# Recognizing a bacterial putative gamma-glutamylcyclotransferase with an antibody Fv

The surface covered by this antibody combines loops, strands and a little helix from a bacterial putative gamma-glutamylcyclotransferase. It offers small nonpolar side chains, exposed backbone and several charged groups. All structures here are computed, and effects on binding are judged from those models rather than measured.

Target sequence: MNKLFVYGTLVPGRANEHWLKNIGGTFTPATLYGVLIADGWGAAQGYPAILPCEPDSGVGEAVAGVVFASDELPAHWRALDDFEGEGYERIKVRVRLDDGTLDEAWVYALRVDDERRAKLLAGELD

Starting Fv: VH: QVQLQQSGTELVMPGASVKMSCKASGYTFTKHPMHWVKQRPGQGLEWIGSINPYNGYTSHNEKFKGKATLTVDESSSTAYMQLSSLTSEDSAVYFCSRDYLGMYYFDYWGQGTSVTVSS VL: DIVLTQSPAILSVSPGERVSFSCRASQNLYPFLHWYQQRTNESPRLIIKYASELVSGIPSRFSGSGSGTDFTLSINSVESEDIADYYCQQSSSDPLTFGGGTKLELK

Numbering runs sequentially along each chain, not by an antibody scheme. Residues marked heavy or light belong to the binder.

Initially, the light chain covers the target's Val11 to Arg14, Phe27, Pro29 and Ala64 to Val66. The heavy chain meets the target from Leu36 to Pro48 and also reaches Glu61 and Arg14. Each candidate makes one replacement in the current lead, which at first is the starting Fv.

## 1. Light Y50L

Against the current lead, light Y50L is predicted to give a much poorer binder. Light Tyr50, in CDR-L2, rests against the target's Ala64. With leucine, no reliable bound arrangement emerges, so there are no new contacts to compare. A flat ring may cover this small side chain better than a shorter, branched group can. Tyrosine stays.

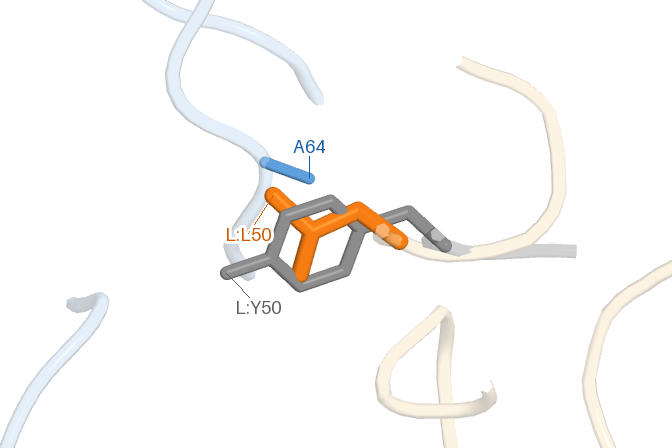
Light Y50L beside target Ala64, with the old side chain in gray, the new one in orange and target residues in blue. Here and below, any dashes link polar atoms that lie close in one sampled model; the text follows the consensus of the predictions, so the two can differ.

## 2. Heavy Y54R

Heavy Y54R is likely to be detrimental to binding, relative to the current lead. Heavy Tyr54, in CDR-H2, lies against the target's helical Ala43 and Ala44. Arginine instead hydrogen-bonds to the backbone of target Ala38, while light Tyr30 loses contact with target Pro29. A flexible, charged side chain may suit this spot less well than a ring, despite the new bond. The candidate is dropped.

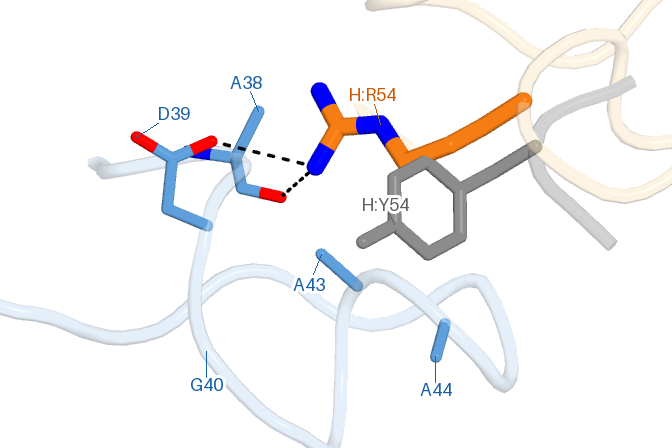
Heavy Y54R with target Ala38, Asp39, Gly40, Ala43 and Ala44.

## 3. Light S92E

The predicted affinity of the light S92E candidate falls sharply. Light Ser92, in CDR-L3, only grazes the target's Pro12, Gly13 and Arg14. The glutamate version cannot be placed on the target with confidence, leaving the cause uncertain. One possibility is that a negative charge sits badly near the loop's backbone carbonyl oxygens. Serine is retained.

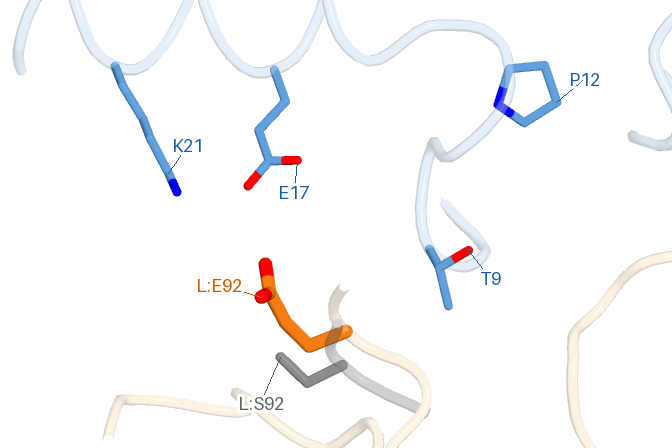
Light S92E with target Thr9, Pro12, Glu17 and Lys21.

## 4. Heavy Y104P

Heavy Y104P is expected to leave the Fv a far weaker binder than the current lead. Heavy Tyr104, in CDR-H3, hydrogen-bonds to target Arg14 and leans against both that residue and target Tyr47. Proline merely brushes Arg14. The lost contacts need not be the cause: proline also restricts the backbone and removes its amide hydrogen, which may distort the loop. The replacement is rejected.

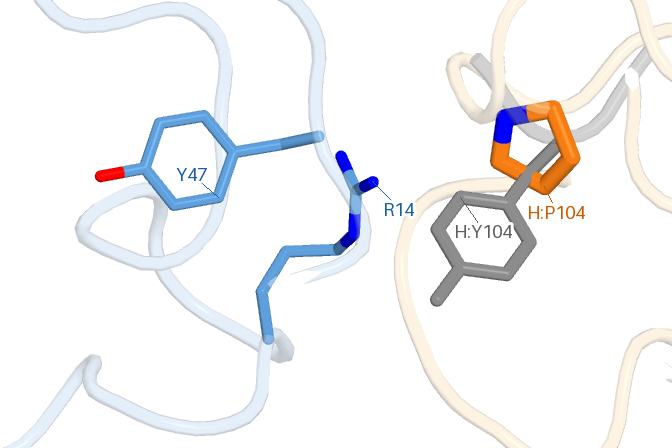
Heavy Y104P with target Arg14 and Tyr47.

## 5. Heavy Y54F

Relative to the current lead, heavy Y54F is likely neutral for binding. The ring, now without its hydroxyl, trades the target's Ala43 and Ala44 for Gly40, and light Tyr30 again leaves target Pro29. Arginine loses the same contacts but fares worse, which suggests that an uncharged ring matters more here than its exact resting place. With no gain, tyrosine remains.

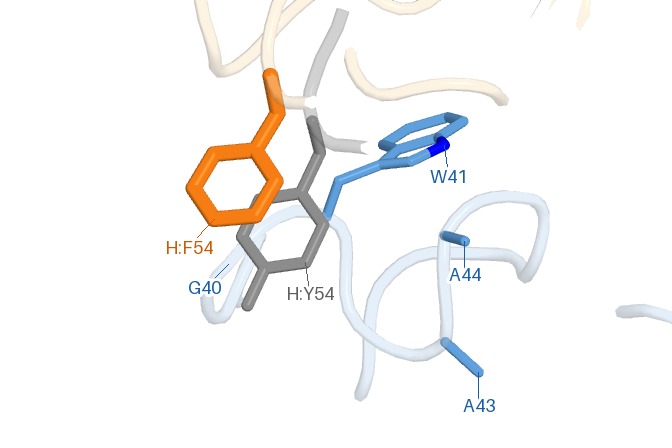
Heavy Y54F with target Gly40, Trp41, Ala43 and Ala44.

## 6. Light D94E

Modelled affinity for the target rises with light D94E. Light Asp94, in CDR-L3, forms a salt bridge with target Arg14, whereas the longer glutamate makes no lasting target contact. Heavy Tyr104 also releases Arg14, and heavy Tyr54 loses target Ala44.

In exchange, light Phe32 settles against Arg14 and the backbone of light Ser92 hydrogen-bonds to it. The benefit plausibly comes from this new setting for the arginine, since an exposed salt bridge can be worth little in water. This candidate becomes the current lead.

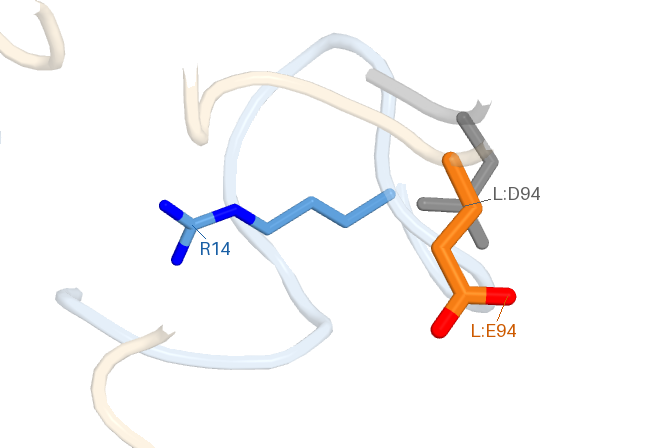
Light D94E with target Arg14.

## 7. Light S91Y

Light S91Y is predicted to make a poorer binder than the current lead. This CDR-L3 position hydrogen-bonds to target Arg14 through its backbone, and tyrosine preserves that bond. However, light Phe32 shifts off Arg14 and onto target Val66. The added bulk may disturb the packing around the arginine. Serine is kept.

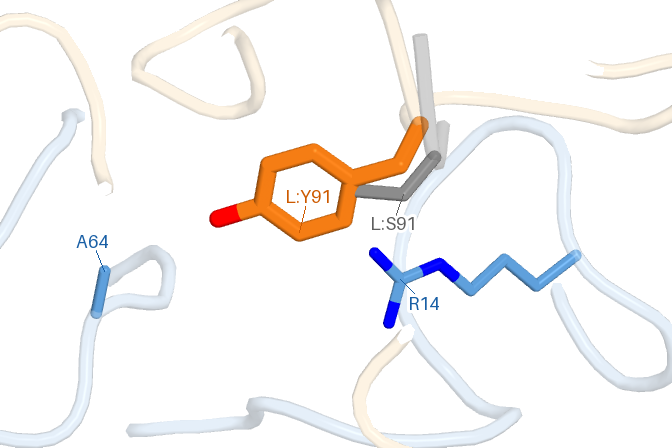
Light S91Y with target Arg14 and Ala64.

## 8. Light S92Q

Compared with the current lead, light S92Q probably harms binding. Light Ser92 now has a backbone hydrogen bond to target Arg14. Glutamine gives this up and bonds to the backbone of target Pro12, while heavy Tyr104 loses target Tyr47. The new bond apparently fails to make up for the weaker hold on Arg14, and the candidate is set aside.

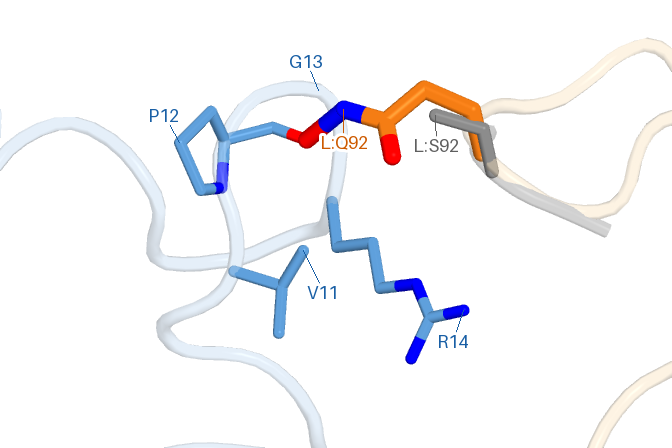
Light S92Q with target Val11, Pro12, Gly13 and Arg14.

## 9. Heavy L101N

Computed affinity decreases for the heavy L101N candidate. Heavy Leu101, in CDR-H3, spans the target's Leu36 and Pro48. Asparagine keeps only Leu36, although heavy Tyr54 picks up a contact with target Asp39. An amide on this nonpolar patch probably sheds water without finding hydrogen-bond partners in return. Leucine stays.

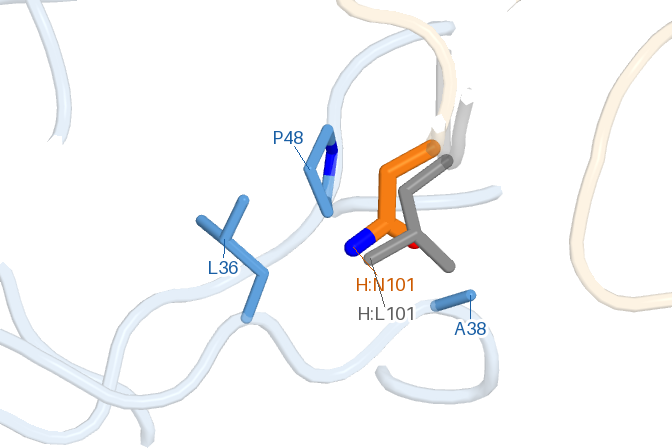
Heavy L101N with target Leu36, Ala38 and Pro48.

## 10. Light E53Q

Against the current lead, light E53Q is predicted to yield a better binder. Light Glu53, in CDR-L2, just skims target Ala62, and glutamine is similarly marginal beside target Thr31, Ala62 and Ala64. These faint contacts do not explain the gain. Removing a negative charge may help against a target rich in acidic residues. The replacement joins light D94E in the current lead.

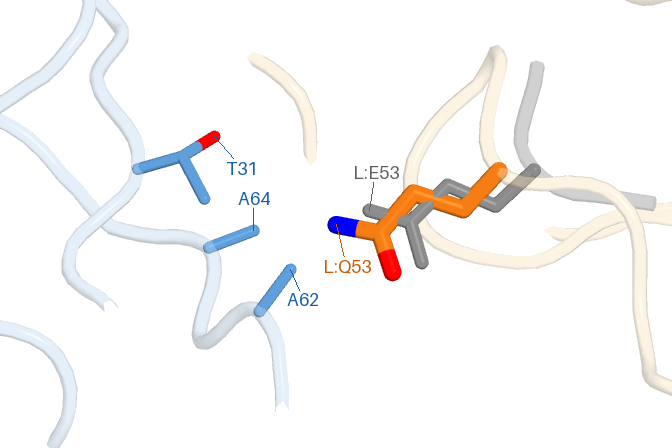
Light E53Q with target Thr31, Ala62 and Ala64.

## 11. Heavy Y104G

Heavy Y104G is likely to have little effect on binding, relative to the current lead. Heavy Tyr104 by now rests only on target Tyr47, and glycine has no persistent contact. The ring thus seems dispensable here. This fits a backbone explanation for the proline result, though that candidate came from a lead in which the tyrosine still held target Arg14. The current lead is unchanged.

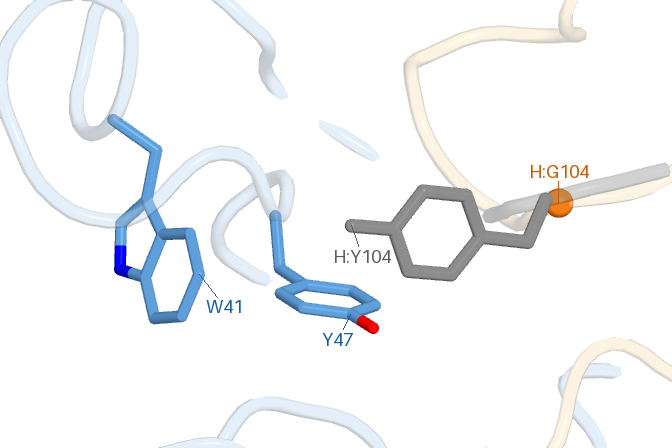
Heavy Y104G with target Trp41 and Tyr47.

## 12. Heavy K31H

The heavy K31H candidate roughly maintains its predicted affinity. In the current lead, heavy Lys31 of CDR-H1 lies against target Ala38 and hydrogen-bonds to the backbone of target Asp126. Histidine preserves only the Ala38 contact. The bond to the target's last residue, and the full positive charge, therefore appear to add little. Lysine is retained.

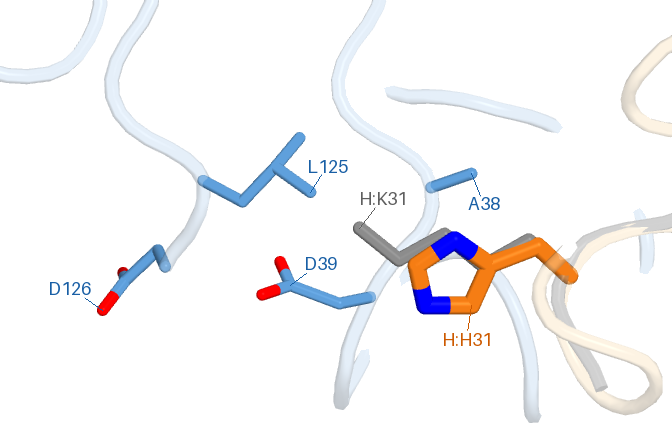
Heavy K31H with target Ala38, Asp39, Leu125 and Asp126.

## 13. Light S92R

Light S92R is expected to make the Fv a better binder than the current lead, in which light Ser92 again only grazes target Pro12, Gly13 and Arg14. Arginine hydrogen-bonds to the backbone of Pro12 while its own backbone bonds to Arg14. Elsewhere, heavy Leu101 gains target Ala38, heavy Met103 gains target Leu36, and light Pro31 gains target Ala64.

Glutamine also reaches Pro12, so that bond alone is an unlikely explanation. Keeping hold of Arg14 as well, together with a positive charge where glutamate fares badly, may make the difference. The replacement is carried forward.

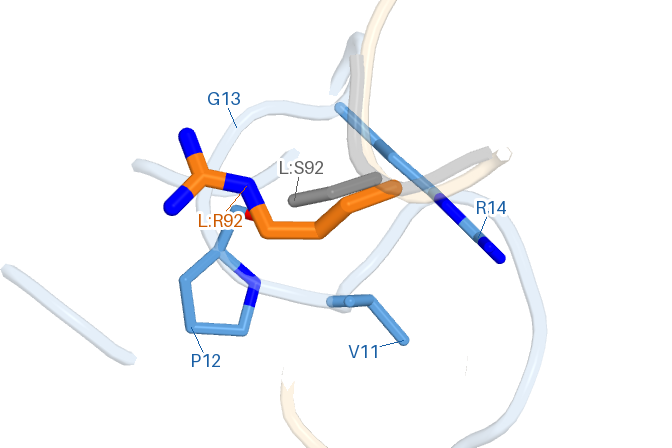
Light S92R with target Val11, Pro12, Gly13 and Arg14.

## 14. Light Y30L

Relative to the current lead, light Y30L is likely to be severely detrimental to binding. Light Tyr30, in CDR-L1, nestles among the target's Pro12, Phe27 and Val66. Leucine keeps Pro12 and Val66 but misses Phe27, and heavy Leu101 loses target Ala38. Hydrophobicity alone seems insufficient, and the site probably needs the reach and flat face of a ring. Tyrosine stays.

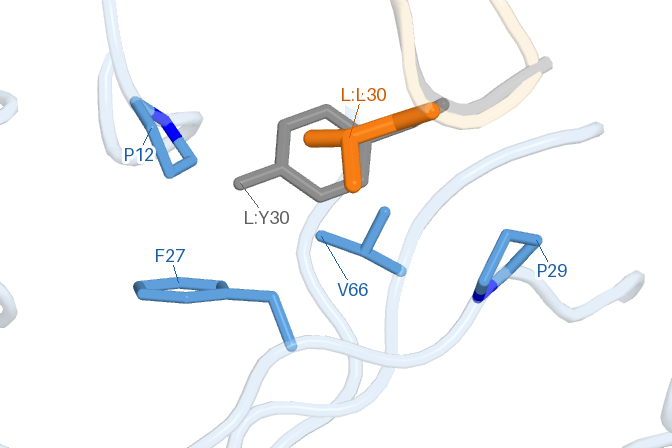
Light Y30L with target Pro12, Phe27, Pro29 and Val66.

## The resulting design

The best design is the candidate from trial 13, carrying light D94E, E53Q and S92R with an unchanged heavy chain. It is predicted to bind far better than the starting Fv, and its interface is modelled with confidence.

Final Fv: VH: QVQLQQSGTELVMPGASVKMSCKASGYTFTKHPMHWVKQRPGQGLEWIGSINPYNGYTSHNEKFKGKATLTVDESSSTAYMQLSSLTSEDSAVYFCSRDYLGMYYFDYWGQGTSVTVSS VL: DIVLTQSPAILSVSPGERVSFSCRASQNLYPFLHWYQQRTNESPRLIIKYASQLVSGIPSRFSGSGSGTDFTLSINSVESEDIADYYCQQSRSEPLTFGGGTKLELK

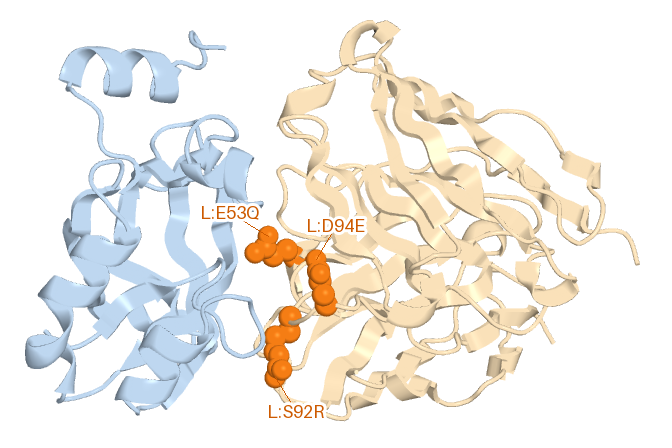
The whole final complex, with the target in pale blue, the binder in pale orange and side chains that differ from the start as orange spheres.

## What this target wants from a binder

The predictions favor aromatic rings at light 30, against target Pro12, Phe27 and Val66, and at light 50, over target Ala64. They favor a nonpolar residue at heavy 101, near target Leu36, and accept tyrosine or phenylalanine at heavy 54. Heavy Asn52 and Tyr100 supply hydrogen bonds to target Ala43 and Glu61 in both the starting and final models, but their importance is untested.

Around the target's Pro12 to Arg14 loop, the models prefer backbone hydrogen bonds from a small light Ser91 and from light Arg92, with light Phe32 against Arg14. Glutamate is favored over aspartate at light 94, even without a salt bridge, and glutamine over glutamate at light 53. Heavy 31 tolerates histidine, and heavy 104 tolerates glycine.

The predictions argue most strongly against leucine at light 30 or 50, glutamate at light 92 and proline at heavy 104. They also disfavor bulk at light 91, glutamine at light 92, arginine at heavy 54 and a polar amide at heavy 101.